The target is a head-tail joining protein from Brevundimonas.

Target sequence: MAGLSERRARILASVYRTFGEAATWTPIAGGSAVPATVRRVVGEAVLNWGESEAVVPTLTLRVRVSEVASPSEGDLVTFGADLIRLIAEPRLEPLGLEWLCEAKASAT

Starting nanobody, numbered sequentially along the chain: EVQLVESGGGLVQTGDSLRLSCAASGSDVILDVMAWFRQAPGKQRELVARVLSDGSTYYADFAKVRFTISRDTAKQTVYLQMSSLRPEDTAVYYCAVALYRRPYWGQGTQVTVSS

Structure prediction before any mutation:
């Protein structure tokens, strides 16, 4: 039977074919921008400030390690006209196949 | 790293107006919340007002009539217009912003209202 590593890679490739979006990844440190297929995952956060409660949308970018080897806080990810900035250091998911990147739309 | 610079505080007399400003720098992302808090001597820090990225506002009861919060998204700046100031408004006023659940706080600016 095929190894677990190969099977997981094939499943992940299928997920990216279905849900991935073409993007350009520009490192904050400089160097060439690279094309990547990136998944945008939307969530919500509840903010409690004194007597005020607010619900705001959140965004996590997922990208395969094979496409972007060393993403960093501050990297810019462009989806057509949408400019998205990484706002924290990326985390590896447990299998080491994808980066999880907290991100937010750029004001400019 | 978001950094906040407050300005506009000072010593004024009862009935005067003041405008506080707070500029956020260090990031080009849209901040979810921009807010003003205050802390009078011996009291807990309390929310004065906050404004969301969509422009919606919330005011504490004491602030609803006399204070107006606004933001300039292009300048990443939040303002607090304070009118008809009273001695009980004397406090250190703090700018605060949020990027998702991450709060950032200014160092505060003193407002002192003499009778």
């Amino acid at each position: 039977m095929a190894g677990l590593s190969e099977r997981r890679a094939r499943i992940l490739a299928s997920v990216y074919r279905t849900f991935g979006e073409a993007a350009t990844w520009t490192p904050i440190a400089g160097g060439s921008a690279v094309p990547a297929t990136v998944r945008r995952v939307v969530g919500e956060a509840v903010l409690n400030w004194g007597e005020s409660e607010a619900v705001v949308p959140t965004l996590t970018l997922r990208v395969r390690v094979s496409e972007v080897a060393s993403p960093s806080e501050g990297d810019l990810v462009t989806f057509g006209a949408d400019l998205i900035r990484l706002i924290a250091e990326p985390r590896l998911e447990p299998l080491g196949l994808e980066w999880l990147c907290e991100a937010k739309a750029s004001a400019t | 790293e978001v950094q906040l610079v407050e300005s506009g505080g000072g010593l004024v007399q009862t009935g005067d107006s003041l405008r506080l400003s707070c500029a956020a720098s260090g990031s080009d992302v849209i901040l979810d919340v921009m807010a003003w808090f205050r802390q009078a001597p011996g009291k807990q820090r309390e929310l004065v007002a906050r404004v969301l990225s969509d422009g919606s506002t919330y005011y504490a009861d004491f602030a609803k009539v006399r204070f107006t919060i606004s933001r300039d998204t292009a300048k990443q700046t939040v303002y607090l217009q304070m009118s008809s100031l009273r001695p009980e408004d004397t406090a250190v006023y703090y700018c605060a912003v949020a990027l998702y659940r991450r709060p950032y706080w200014g160092q505060g600016t003193q407002v002192t209202v003499s009778s």

All structures, and all gains, losses and neutral effects described here, are computational estimates rather than measurements.

## Variant 1: V33L

Val33, in CDR1 of the binder, rests against target Leu47 and Trp49. Its replacement by leucine is computed to be favorable, and the variant becomes the incumbent. Leu33 keeps the same partners, and binder Pro103 now also meets Trp49. The larger aliphatic side chain probably fills this hydrophobic patch more completely.

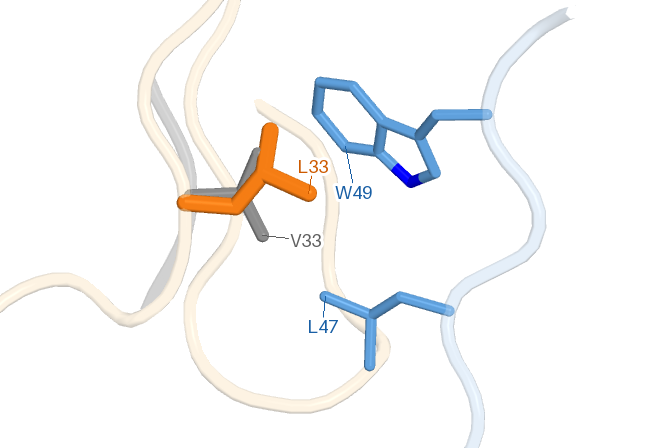
V33L beside target Leu47 and Trp49, with the old side chain in gray, the new one in orange and target residues in blue. In every panel, a dashed line is a polar contact in that particular model; the text counts only contacts that most of the models share.

## Variant 2: D28S/Y58G/P103L

Asp28 in CDR1 forms a salt bridge with target Arg85 and hydrogen bonds with Ser106 and Ala107. Tyr58 in CDR2 lies against target Glu51 and Ser52, and Pro103 in CDR3 against target Trp49. Together, the substitutions give a large predicted loss.

Ser28 trades the salt bridge for a hydrogen bond and Leu103 still touches Trp49, but Gly58 makes no lasting contact. Binder Ile30 gains contact with target Ala105 while losing its backbone hydrogen bond to Lys104. Removal of the Tyr58 ring is a plausible cause, although it is not tested alone here.

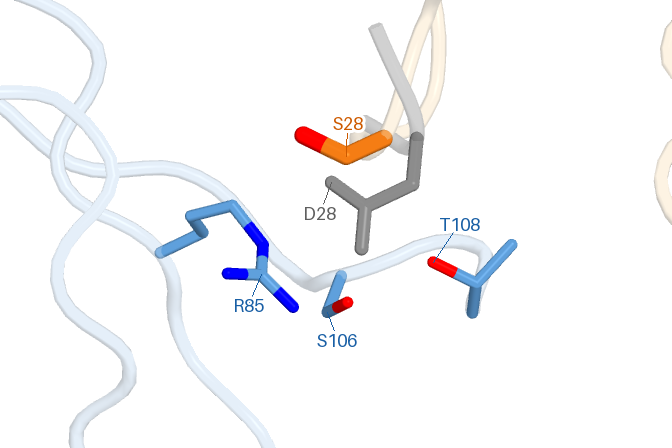
D28S with target Arg85, Ser106 and Thr108.

## Variant 3: D28N/Y58W/L99H

Binder Asp28 pairs with target Arg85, and binder Tyr58 covers target Glu51 and Ser52. Leu99 in CDR3 sits against target Ile87 and Lys104. The combination is predicted to diminish binding sharply. No reliable model of the complex emerges, so contacts cannot explain the result or assign it to one substitution.

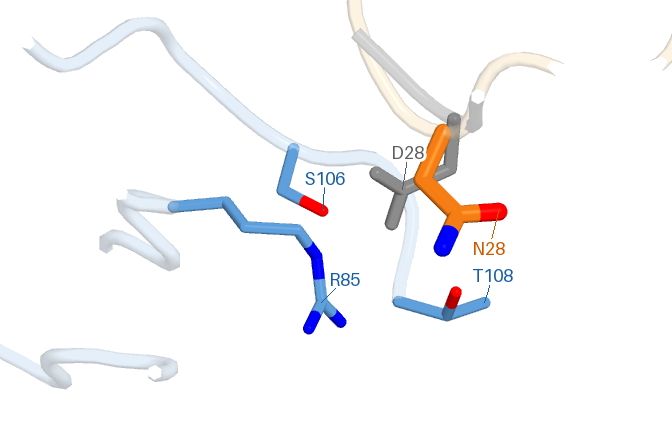
D28N near target Arg85, Ser106 and Thr108.

## Variant 4: L33I

Binder Leu33, which contacts target Leu47 and Trp49, is exchanged for its isomer. The change is computed to be unfavorable, and leucine stays.

Ile33 additionally reaches target Ala54 and Val56, and binder Arg102 gains a salt bridge with target Glu73. However, hydrogen bonds disappear between binder Ile30 and target Lys104, and between binder Tyr100 and the target backbone at Leu59 and Ala103. Isoleucine's different shape may shift the binder enough to disturb these distant bonds.

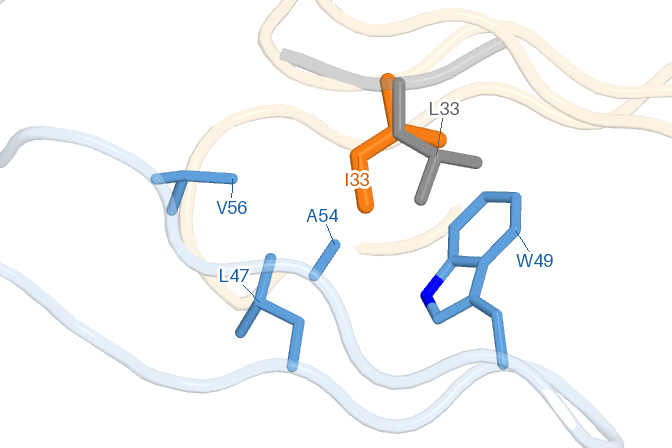
L33I among target Leu47, Trp49, Ala54 and Val56.

## Variant 5: P103K

Lysine replaces CDR3 Pro103, a neighbor of target Trp49. Predicted binding is essentially unchanged, and the incumbent keeps proline. Lys103 also touches Trp49, presumably through its aliphatic stem, suggesting that this contact does not require the proline ring.

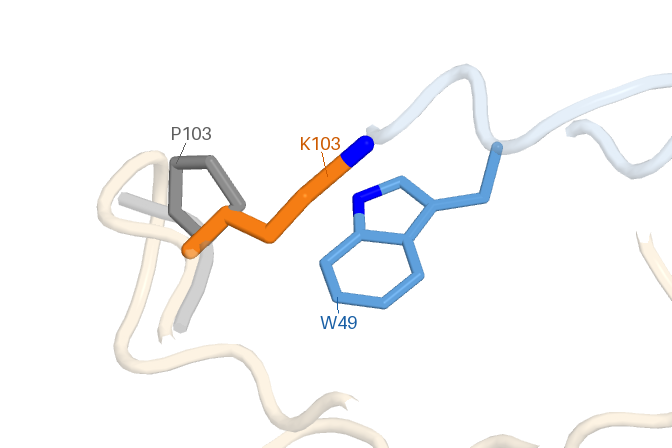
P103K next to target Trp49.

## Variant 6: D32A/R50K/R102P

Asp32 in CDR1 touches target Val56 and forms a salt bridge with Lys104. Arg50 in CDR2 hydrogen-bonds to target Ser52, while Arg102 in CDR3 only grazes target Ile87 in this incumbent. A large predicted loss follows their joint replacement.

The binder cannot be placed with confidence. Loss of the aspartate's charge, the shorter reach of lysine and the backbone constraint of proline could each contribute.

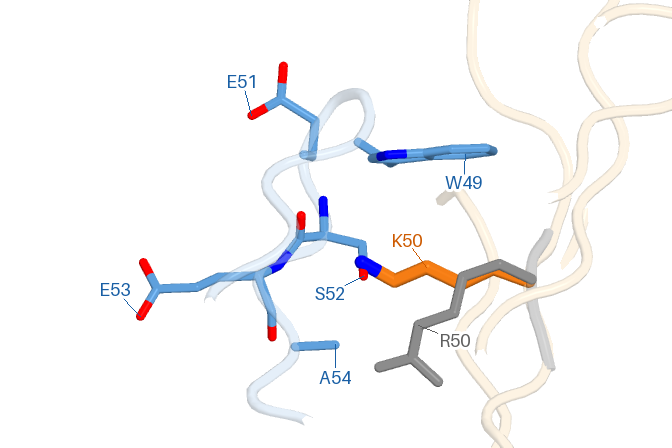
R50K, superimposed on the earlier design's pose, with target Trp49, Glu51, Ser52, Glu53 and Ala54.

## Variant 7: D32W

Binder Asp32, the partner of target Val56 and Lys104, is now changed alone. Tryptophan is computed to be strongly unfavorable. The binding geometry is uncertain, but an indole cannot replace the salt bridge and may also be too bulky for the site.

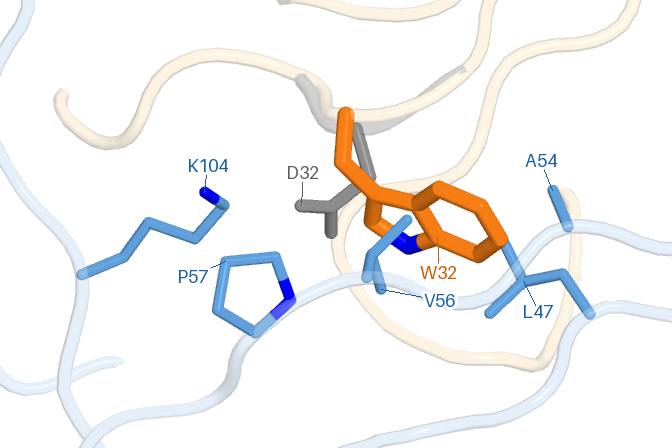
D32W, overlaid on the earlier design's pose, with target Leu47, Ala54, Val56, Pro57 and Lys104.

## Variant 8: A96G

Ala96, at the start of CDR3, lies against target Trp49. Removing its methyl group is predicted to boost binding, and A96G joins V33L in the incumbent.

Gly96 hardly reaches Trp49, but binder framework residue Trp105 now settles against it. The extra room or backbone freedom probably lets the tryptophans meet, exchanging a small aliphatic contact for an aromatic one.

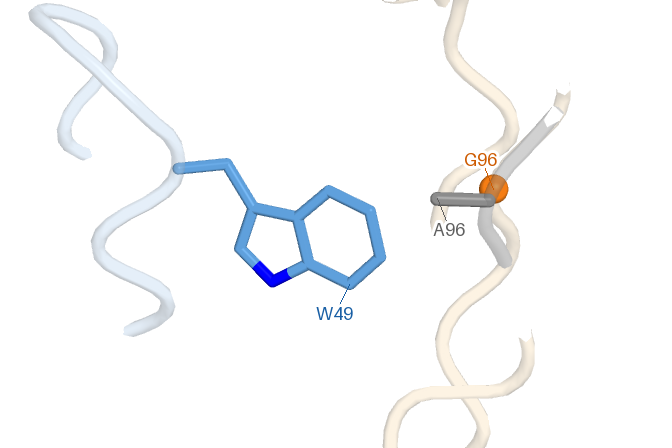
A96G beside target Trp49.

## Variant 9: D32G/L99I/R102L

Binder Asp32 contacts target Val56 and Lys104, and binder Leu99 contacts target Ile87 and Lys104. Binder Arg102 here hydrogen-bonds to the backbone of target Ile87 and forms a salt bridge with Glu102. The variant is predicted to diminish binding greatly.

It has no well-defined bound arrangement. Neither glycine nor leucine can sustain a salt bridge, which offers a likely explanation, though the individual effects are unresolved.

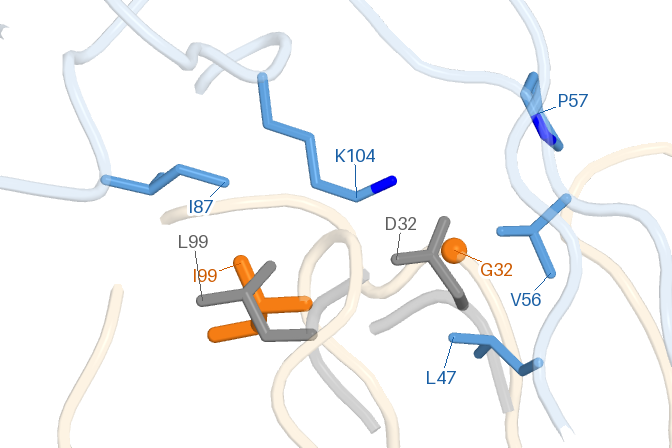
D32G/L99I with target Leu47, Val56, Pro57, Ile87 and Lys104.

## Variant 10: D28T/Y100L/R101W

Binder Asp28 bonds with target Arg85, Ser106 and Ala107. In CDR3, Tyr100 touches target Thr58, Ile87, Glu102 and Lys104 and hydrogen-bonds to the backbone of Leu59 and Ala103, while binder Arg101 touches target Ala45. The result is a predicted gain, and all three substitutions are carried forward.

Thr28 loses the salt bridge but keeps the backbone hydrogen bonds. Leu100 retains only Lys104, whereas Trp101 spans target Ala45 and Leu47 and hydrogen-bonds to the Val46 backbone. Binder Val29 gains contact with target Ile87, and binder Ile30 loses its bond to target Lys104. The indole's fit against a hydrophobic strand may outweigh the lost polar interactions, but no variant isolates its contribution.

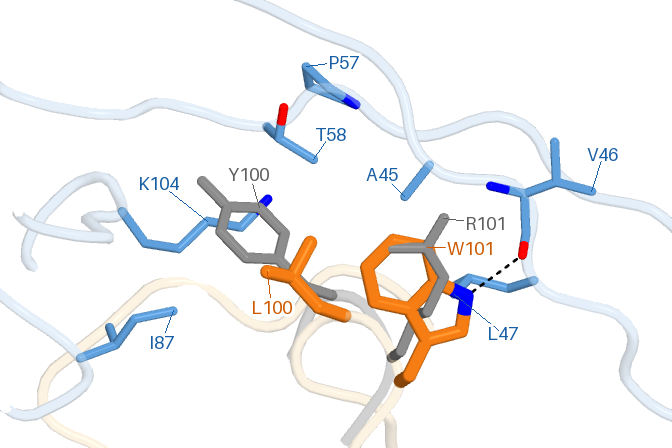
Y100L/R101W with target Ala45, Val46, Leu47, Pro57, Thr58, Ile87 and Lys104.

## Variant 11: L52R

Leu52 in CDR2 covers target Ala54 and Val56. Arginine at this position brings a large predicted loss.

Arg52 hydrogen-bonds to the backbone of target Val55, and new contacts appear elsewhere with target Pro57, Thr58 and Ile87. However, binder Leu33 leaves target Leu47, and binder Tyr58 leaves target Glu51 and Ser52. A long, charged side chain probably suits this nonpolar patch poorly and displaces its neighbors.

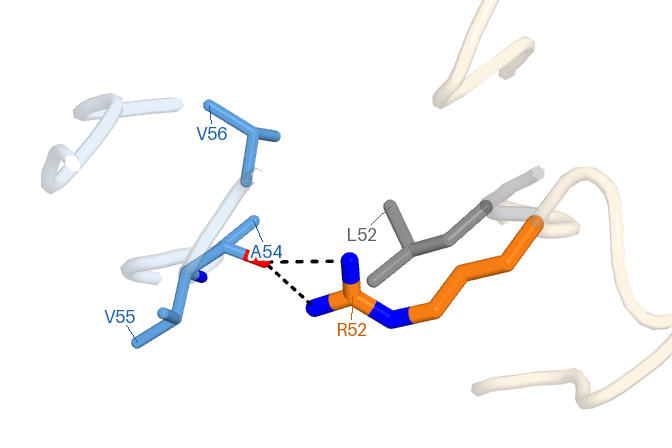
L52R alongside target Ala54, Val55 and Val56.

## Variant 12: L100F

Phenylalanine replaces binder Leu100, which leans on target Lys104. This substitution is computed to be highly unfavorable.

Phe100 lies instead against target Ala45 and Thr58. Binder Trp101 loses its packing with target Ala45 and Leu47, and binder Leu99 loses target Ile87, although the binder's own Leu47 gains target Ser52. Because tyrosine was accommodated at position 100 beside Arg101, the problem may be competition with Trp101 for the same surface rather than aromatic size itself.

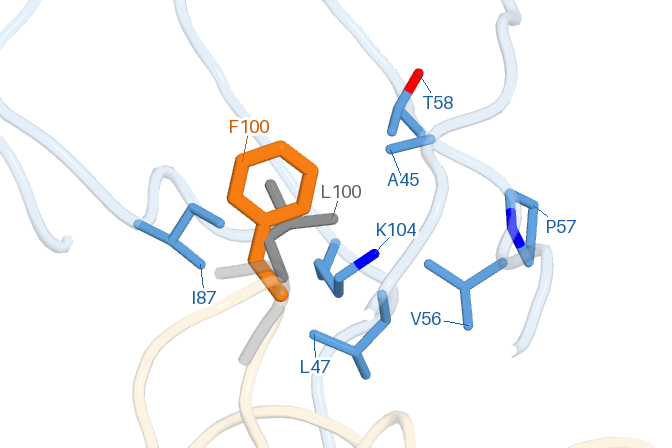
L100F with target Ala45, Leu47, Val56, Pro57, Thr58, Ile87 and Lys104.

## Variant 13: L99E

Binder Leu99, nestled against target Ile87 and Lys104, becomes glutamate. The predicted loss is large.

Despite the nearby lysine, Glu99 forms no persistent target contact. Binder Arg50, Tyr58 and Arg102 lose interactions with target Ser52, Glu51 and Ile87, respectively, while binder Asp32 and Leu100 add packing with target Lys104 and Ile87. This site appears to need nonpolar coverage more than another negative charge.

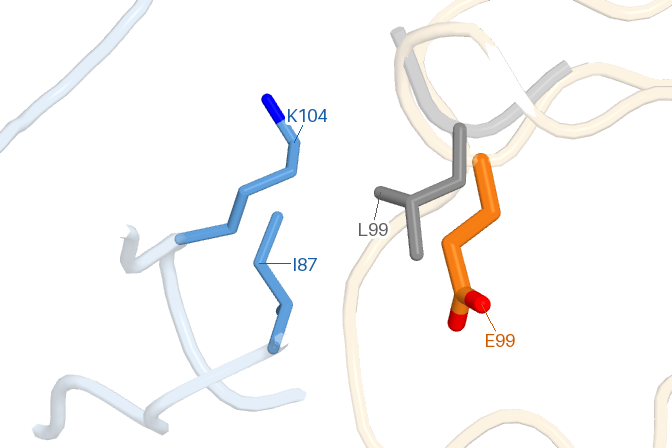
L99E near target Ile87 and Lys104.

## Variant 14: L33Y/Y58H/L100F

In the incumbent, Leu33 meets target Leu47 and Trp49, Tyr58 meets target Glu51 and Ser52, and Leu100 meets target Lys104. Changing them together is predicted to diminish binding severely. No dependable complex is obtained. L100F was strongly unfavorable alone and may suffice as an explanation, leaving the effects of the other substitutions unknown.

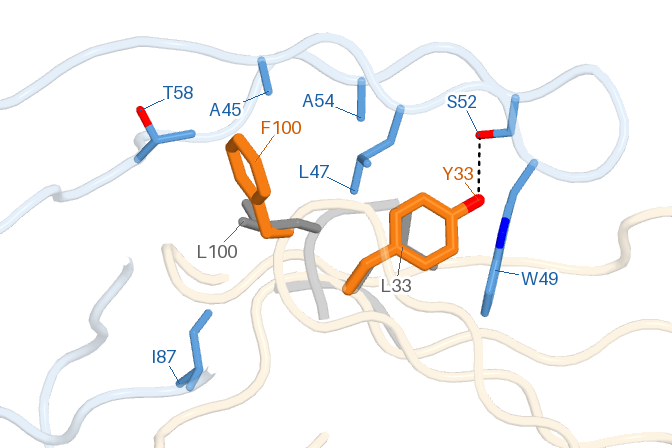
L33Y/L100F with target Ala45, Leu47, Trp49, Ser52, Ala54, Thr58 and Ile87.

## Variant 15: Y58P

Binder Tyr58 rests on the target loop at Glu51 and Ser52. Proline here is computed to be very unfavorable. The binder's placement becomes uncertain, so no new contacts can be assigned. Proline removes both the aromatic ring and a backbone hydrogen-bond donor, and may disrupt the binder's local structure as well as the interface.

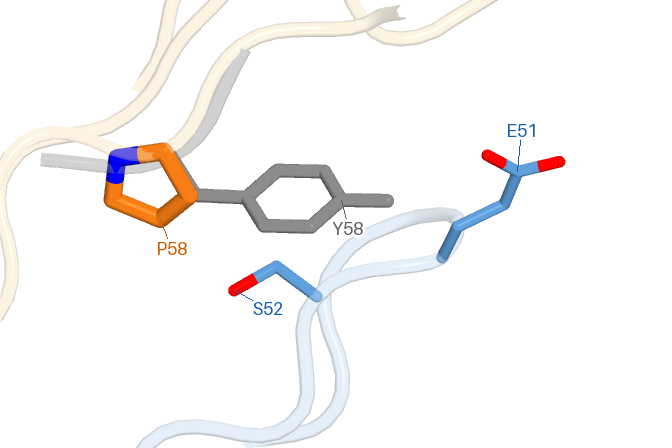
Y58P, superimposed on the earlier design's pose, with target Glu51 and Ser52.

## Variant 16: D32N

Binder Asp32, which touches target Val56 and pairs with Lys104, is replaced by its amide counterpart. A large predicted loss results, and the incumbent stands. The variant adopts no convincing bound orientation. Since asparagine is similar in size but neutral, the charge is probably what matters, consistent with every other variant that replaces Asp32.

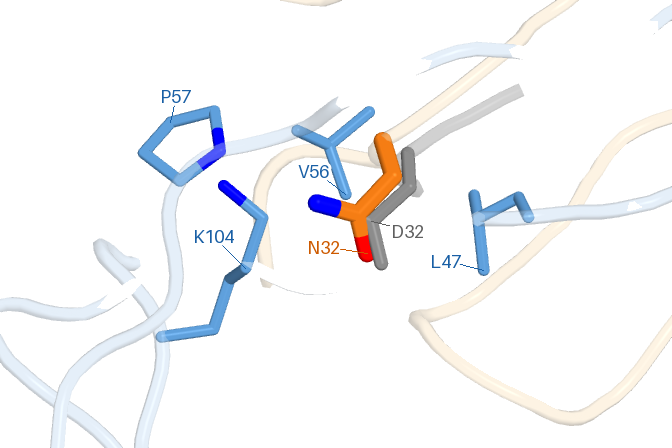
D32N with target Leu47, Val56, Pro57 and Lys104.

## Final design

The best design is variant 10, which carries D28T/V33L/A96G/Y100L/R101W. It shows a large predicted gain over the starting nanobody, and its interface is modelled with confidence.

Final sequence: EVQLVESGGGLVQTGDSLRLSCAASGSTVILDLMAWFRQAPGKQRELVARVLSDGSTYYADFAKVRFTISRDTAKQTVYLQMSSLRPEDTAVYYCGVALLWRPYWGQGTQVTVSS

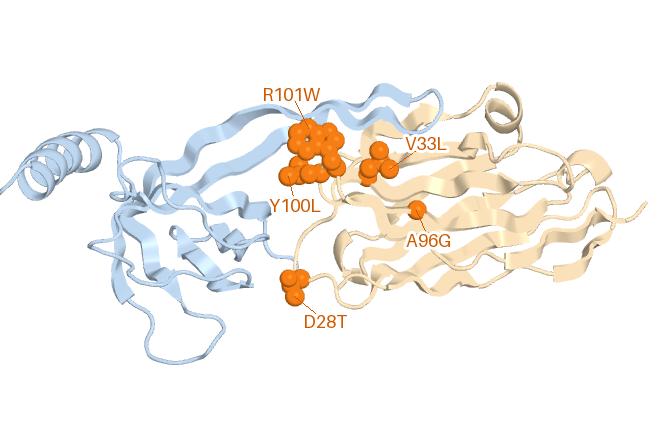
The final complex, with the target in pale blue, the binder in pale orange and side chains that differ from the start as orange spheres.

## What the predictions favor

The predictions favor a close hydrophobic enclosure of target Trp49, supplied by binder Leu33, Ala35, Phe37, Ala98, Pro103 and Trp105. Leucine is preferred to valine or isoleucine at position 33, glycine at 96 appears to admit Trp105, and position 103 tolerates lysine. Leucines at binder positions 52 and 99 suit target Ala54/Val56 and Ile87/Lys104, respectively. Binder Trp101 extends the coverage to target Ala45 and Leu47, though its benefit is seen only together with Thr28 and Leu100.

Among polar interactions, the clearest preference is for aspartate at binder position 32, opposite target Lys104. The favored design also keeps CDR1 backbone hydrogen bonds to target residues 105 to 107, binder Arg50 and Tyr58 against the target's Glu51/Ser52 loop, and binder Arg102 paired with target Glu102. The salt bridge to target Arg85 is dispensable in this combination.

The predictions disfavor neutralizing binder Asp32, introducing arginine at 52 or glutamate at 99, placing proline at 58, and setting phenylalanine at 100 beside Trp101.